# Reading a nanobody interface on a TerB family protein

A phenylalanine, flanked by glycine and valine in a short loop between helices, marks this site on a TerB family tellurite resistance protein from Bacteroidota. Around it lie helical surfaces with both nonpolar and charged side chains, and the end of the target chain.

Target sequence: MNIQIPENLKAHFLRLYQMAICDDNFSSLELKMLYRFAEERGITSKNLDEILMNPVDTKNSLPHTLEDKVDYLYDLVLMIWADHQVDDNERSALEKYIKLFGFVEENVPAIADYLLEAVKNGKTKSDILYELQN

Starting nanobody: EVQLVESGGGLVQPGGSLRLSCAASGFTFRVYPMSWVRQAPGKGLEWVATINYNGKYKDYVDSVKGRFTISRDNAKKSLYLQMNSLRAEDTAVYYCAKRNSLLRDSPGFYRGQGTLVTVSS

Predicted starting complex, target first:
Amino acid sequence: MNIQIPENLKAHFLRLYQMAICDDNFSSLELKMLYRFAEERGITSKNLDEILMNPVDTKNSLPHTLEDKVDYLYDLVLMIWADHQVDDNERSALEKYIKLFGFVEENVPAIADYLLEAVKNGKTKSDILYELQN
Amino acid sequence: EVQLVESGGGLVQPGGSLRLSCAASGFTFRVYPMSWVRQAPGKGLEWVATINYNGKYKDYVDSVKGRFTISRDNAKKSLYLQMNSLRAEDTAVYYCAKRNSLLRDSPGFYRGQGTLVTVSS
């Protein structure tokens, strides 16, 4: 099955995968979450395996809209909360991606705090998008 | 429409104290970092202090560290600046400031009409 998957979405899954496998605290839960995030978007496990085996350049495949940025950061924050704790490596990765996605650098720690708290408190992607647009 | 209304300025002697307030409306106050900026007579705008959305991170220009305290009350949509040990060089119009956007491709900020602080003998 040939599914047309945008380059920025492929890069998103690669970034999540790299975070999940490079941390010494890697868990099977984070890997399961990666496959679930793909399934929620209609991407089969075989399609995800192909993305991971044929990596694209993640530096140049960034989300352009606030909606896509929130969509991708939401997945990352859910993965960070997988073990109910946030470690320094996960915090640094979140801040790196917030900066990479075009948020004002001086605000990056504040946006990280906001996203971590919002997701912990059960806010949806739509709630977060609405709040960040206004 | 974004509205920022500063108050609490006045005439005070050196060494005195003032507390500035800013009432905010027309945007989701609790998700924005907020700043105070000031403009001394005949000078450009100078950044004074910034506070993050939940008040956990605060930063100040060196000249006011230890004397000024920025705070916020998200339930009241209000920003504050407690100014102690005031000096003549603190004389300025003080503005509450909110960035146009959390994204860097939309630069600029909103500010109110300001509140005048005069530190004089």
């Amino acid at each position: 099955m040939n599914i047309q998957i945008p380059e920025n979405l492929k890069a998103h899954f690669l970034r999540l995968y790299q975070m999940a496998i490079c941390d010494d605290n890697f868990s099977s839960l984070e890997l399961k979450m990666l496959y679930r995030f793909a399934e929620e978007r209609g991407i089969t496990s075989k399609n995800l395996d192909e993305i991971l085996m044929n990596p694209v350049d993640t530096k140049n495949s960034l989300p352009h809209t606030l909606e896509d940025k929130v969509d991708y950061l939401y997945d990352l924050v859910l993965m960070i909360w997988a073990d109910h704790q946030v470690d320094d490596n996960e915090r640094s990765a979140l801040e790196k991606y917030i900066k990479l996605f075009g948020f004002v650098e001086e605000n990056v720690p504040a946006i990280a705090d906001y996203l971590l708290e919002a997701v912990k408190n059960g806010k949806t992607k739509s709630d977060i998008l609405y709040e960040l647009q206004n | 429409e974004v509205q920022l209304v500063e108050s609490g300025g006045g005439l005070v002697q050196p060494g005195g104290s003032l507390r500035l307030s800013c009432a905010a409306s027309g945007f989701t106050f609790r998700v924005y970092p907020m700043s105070w900026v000031r403009q001394a007579p005949g000078k450009g705008l100078e950044w004074v202090a910034t506070i993050n959305y939940n008040g956990k991170y605060k930063d100040y220009v060196d000249s006011v560290k230890g004397r000024f305290t920025i705070s916020r009350d998200n339930a009241k949509k209000s920003l504050y600046l407690q100014m102690n040990s005031l000096r003549a060089e603190d004389t300025a119009v003080y503005y509450c400031a909110k960035r146009n956007s959390l994204l860097r491709d939309s630069p600029g900020f909103y500010r109110g009409q300001g509140t005048l602080v005069t530190v004089s003998s």

All structures and outcomes here are computed rather than measured, with each change in binding reflecting how a structure prediction model rates that variant's interface. Residues are numbered sequentially along each chain, not by an antibody scheme.

## Candidate 1

What happens when L102Y puts an aromatic ring into the binder's CDR3?

The predicted effect is negative relative to the start. Binder L102 rests against target F103 and L132 and shares a backbone hydrogen bond with target V104. The tyrosine variant cannot be placed reliably, perhaps because its longer, polar-tipped side chain fits this nonpolar spot poorly.

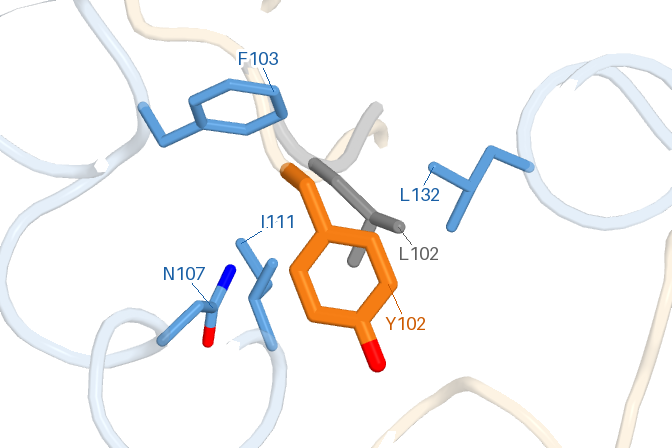
L102Y is shown near target F103, I111 and L132, with the old side chain gray, the new one orange and target residues blue. Only one of the repeated predictions is pictured each time, with dashes for its possible hydrogen bonds; the text counts only contacts that most of the models share.

## Candidate 2

How does T28I/R104P, spanning CDR1 and CDR3, fare?

It scores far below the start and has no dependable pose. Binder T28 originally touches target E131 and bonds to the N134 backbone, while binder R104 hydrogen-bonds to the backbone of target K99, G102 and F103. Proline lacks both a backbone NH and arginine's donors, a plausible cause, though the substitutions are not tested separately.

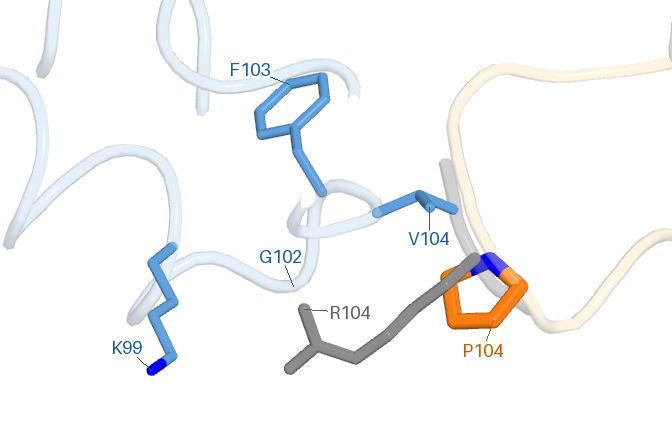
R104P is shown beside target K99, G102, F103 and V104.

## Candidate 3

What follows from V31N/R104Y in the same two loops?

This candidate is expected to be a much weaker binder than the start. Binder V31 offers a nonpolar surface to target Y114 and E131, which asparagine would make polar. Tyrosine may also be too rigid to follow the target loop as arginine does. No reliable structure emerges to settle which matters more.

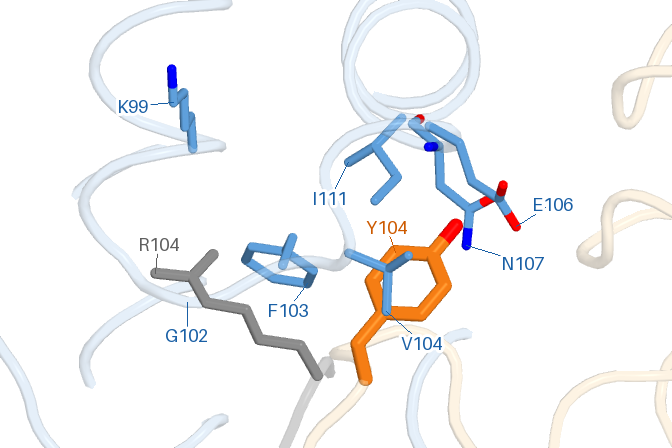
R104Y, laid onto the earlier design's pose, is shown near target K99, G102, F103 and V104.

## Candidate 4

Does removing a CDR1 charge with R30I help or hurt?

It is predicted to improve binding, and this becomes the best design so far. Binder R30 forms a salt bridge with target E131 but also lies near the positive target K123. Isoleucine makes no lasting contact, so relief of that repulsion may outweigh the lost bridge.

Nearby, binder T28 gains a hydrogen bond to the target E131 backbone, and binder Y53 gains one to target D113 while letting go of target Y114. Binder V31 loses touch with target E131.

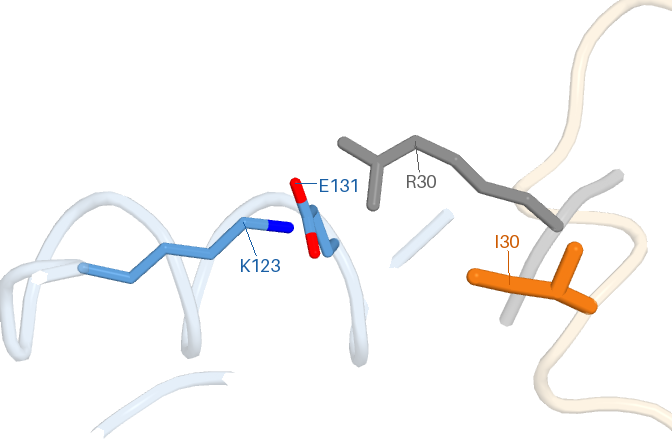
R30I is shown with target K123 and E131.

## Candidate 5

With I30 carried forward, what does R99Y do in CDR3?

The predicted effect is strongly negative. Binder R99 lies against target V104 and forms a salt bridge with target E106. Tyrosine cannot supply that charge pairing, which may explain why the variant finds no convincing placement.

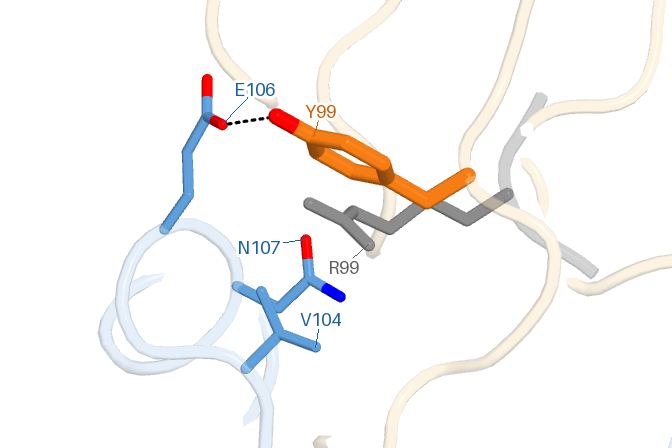
R99Y is shown near target V104, E106 and N107.

## Candidate 6

Where does V31T/Y53W, in CDR1 and CDR2, rank?

It falls far below the best design so far, and its pose is uncertain. Before the change, binder V31 meets target Y114, while binder Y53 sits on target A110 and hydrogen-bonds to D113. Threonine adds polarity to a packing contact, and tryptophan trades a hydroxyl for bulk. Either could be responsible.

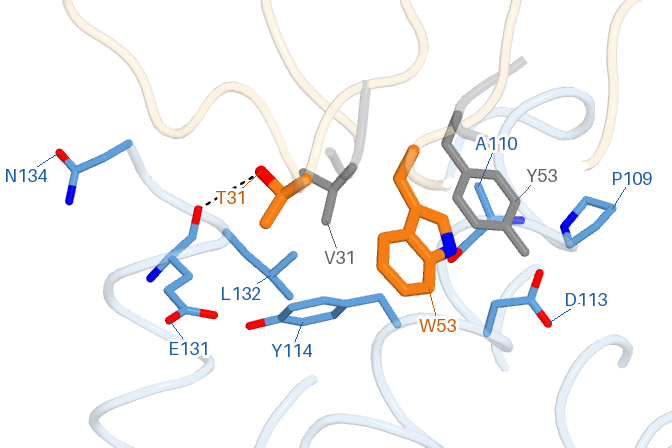
V31T/Y53W is shown with target P109, A110, D113 and Y114.

## Candidate 7

How does CDR1 respond to V31W/P33S?

The pair is predicted to impair binding severely. Binder V31 contacts target Y114, whereas binder P33 only grazes target N107. Tryptophan might crowd the helix, and serine might loosen the binder loop, but without a trustworthy structure both remain guesses.

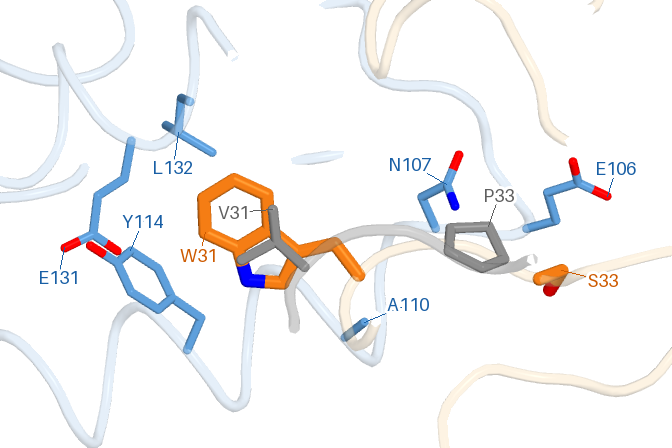
V31W/P33S is shown near target E106, N107, A110 and Y114.

## Candidate 8

What comes of Y53K, which puts a positive charge in CDR2?

A much weaker binder is expected. Although lysine could in principle pair with target D113, no reliable pose results. Binder Y53 both covers target A110 and hydrogen-bonds to D113, suggesting that a ring with a hydroxyl suits this helix better than a flexible charge.

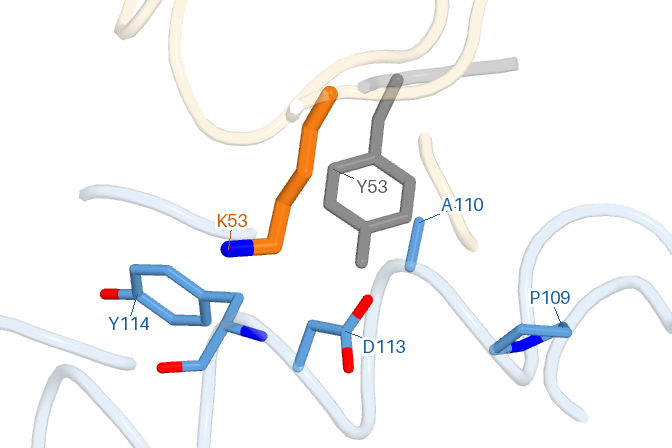
Y53K is shown beside target P109, A110, D113 and Y114.

## Candidate 9

How does I30R/R104V compare with the best design so far?

It scores far lower, with no settled pose. Binder I30, which has no steady contact, reverts to the arginine that lies near target K123 in the start. Valine at binder position 104 cannot make side-chain hydrogen bonds to the target loop. Since the start docks with R30 present, the short, branched valine is the likelier reason the pose is lost.

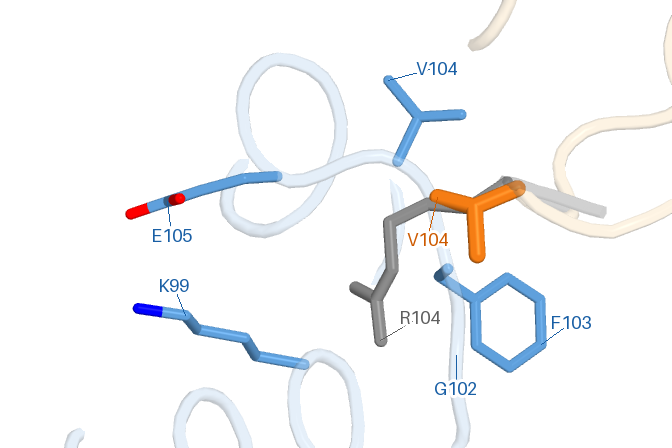
R104V is shown with target K99, G102, F103 and V104.

## Candidate 10

What is the effect of F27I/R104K in CDR1 and CDR3?

The predicted effect is positive, and both substitutions join R30I. Binder I27 keeps phenylalanine's contact with target N134, which binder framework residue V2 now also touches. Binder K104 gives up arginine's hydrogen bonds to target K99 and F103, but keeps the backbone bond to G102 and lies along target G102, F103 and V104. A long, flexible, positive side chain may matter more here than those lost bonds, although neither substitution can be credited alone.

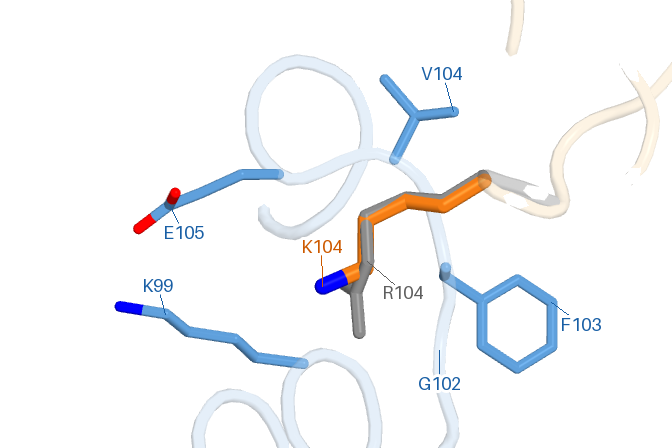
R104K is shown beside target K99, G102, F103 and V104.

## Candidate 11

In this new background, what does V31N do by itself?

It is predicted to impair binding. Binder V31 nestles against target A110 and Y114, whereas asparagine only brushes A110. Contacts shift around it: binder F29 picks up target E131, and binder I30 picks up target Y114 and L132. Meanwhile binder V2 and I27 lose target N134, and binder T28 loses target Y114. This patch seems to prefer a compact nonpolar residue.

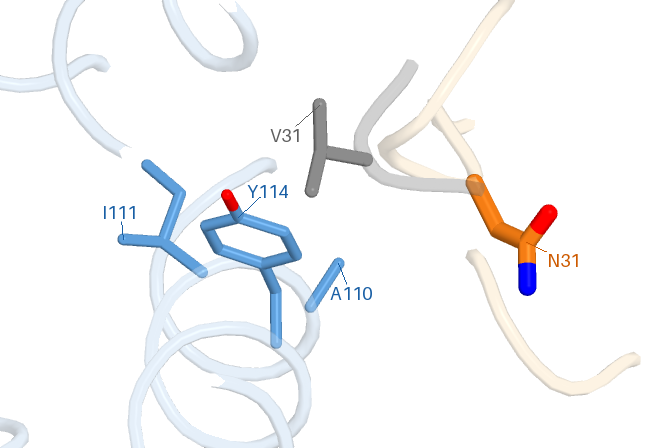
V31N is shown near target A110, I111 and Y114.

## Candidate 12

What happens when P33T replaces the CDR1 proline?

This candidate is expected to be a stronger binder, and T33 is kept. Proline simply rests on target N107. Threonine contacts target E106 and hydrogen-bonds to its backbone, while its own backbone bonds to target N107. Binder V31 also gains packing with target I111, and binder Y53 with target D113. The new hydrogen bonds probably contribute, since proline has no donor to offer.

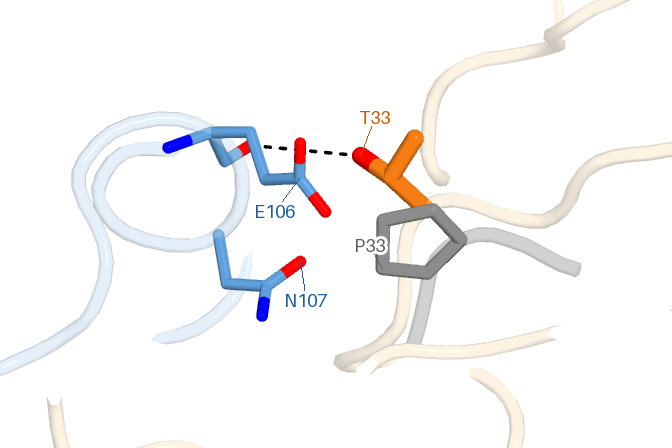
P33T is shown with target E106 and N107.

## Candidate 13

How does I27H fare near the end of the target chain?

It scores below the best design so far. Binder I27 touches only target N134, while histidine also reaches target Y130 and E131 and forms a backbone hydrogen bond with N134. However, binder T28 loses its own bond to N134 and its contact with target Y114, and binder V2 loses N134 too. Histidine's gains appear to come at its neighbors' expense.

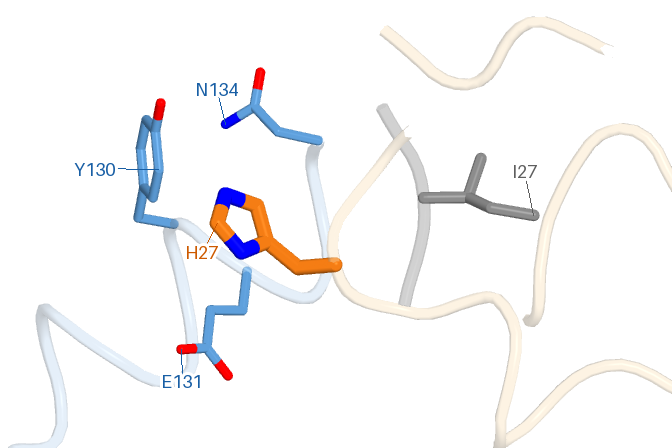
I27H is shown near target Y130, E131 and N134, with the old binder laid onto the new pose.

## Candidate 14

Does L103Y in CDR3 help or hurt?

The predicted effect is negative. Binder L103 fits against target L66, K69 and F103. Tyrosine keeps L66 and F103 and adds a hydrogen bond to the target L132 backbone, but loses K69, and binder L102 loses target I111. The added bond apparently does not repay the disturbed packing.

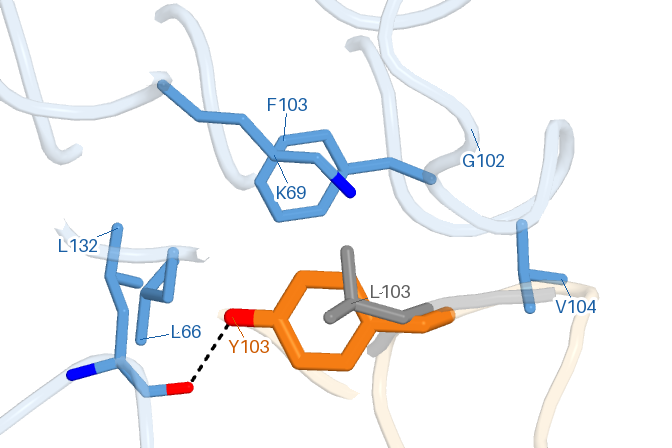
L103Y is shown among target L66, K69, F103 and L132.

## Candidate 15

What results from Y32T/K104F in CDR1 and CDR3?

The pair is predicted to impair binding greatly, leaving no credible pose. Threonine may be too short to preserve binder Y32's contact with target N134. Phenylalanine replaces the flexible lysine lying along target G102, F103 and V104 with a rigid, uncharged ring. Their separate costs are unknown.

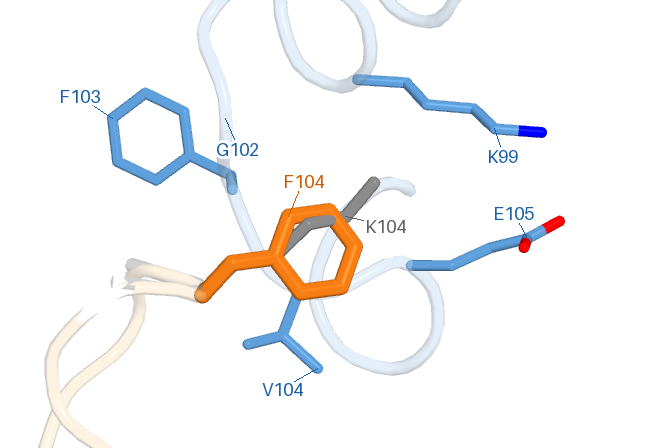
K104F is shown beside target K99, G102, F103 and V104.

## What this target wants

The best design overall is candidate 12, which carries F27I/R30I/P33T/R104K. It scores far above the start and has a confidently predicted interface.

Final sequence: EVQLVESGGGLVQPGGSLRLSCAASGITFIVYTMSWVRQAPGKGLEWVATINYNGKYKDYVDSVKGRFTISRDNAKKSLYLQMNSLRAEDTAVYYCAKRNSLLKDSPGFYRGQGTLVTVSS

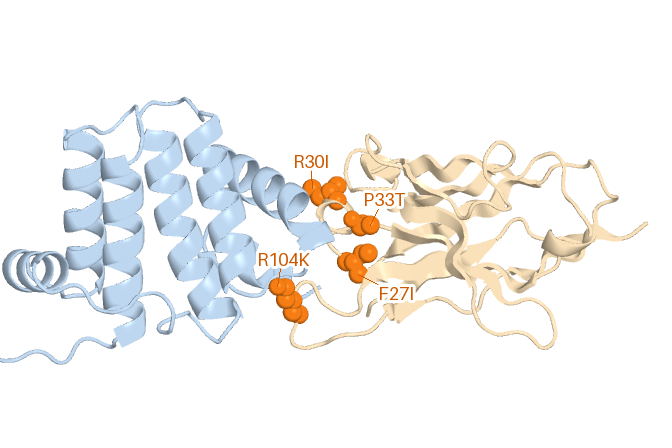
The final complex is shown with the target pale blue, the binder pale orange and the side chains that differ from the start as orange spheres.

In CDR3, the predictions favor leucines at binder positions 102 and 103 around target F103, and arginine at binder position 99 opposite target E106. Binder position 104 appears to want a long, flexible, positive residue whose backbone bonds to target G102, though every substitution there comes paired with another.

Along the neighboring helix, they favor a small nonpolar V31, a hydrogen-bonding T33 and an aromatic Y53 in the binder. Binder I27, T28 and Y32 hold the target's terminal N134, and binder position 30 does better with uncharged isoleucine than with arginine near target K123.

The predictions argue against tyrosine in place of either leucine or of binder R99, lysine at binder position 53 and asparagine at 31. They also disfavor substitutions such as I27H that add contacts while displacing those of their neighbors.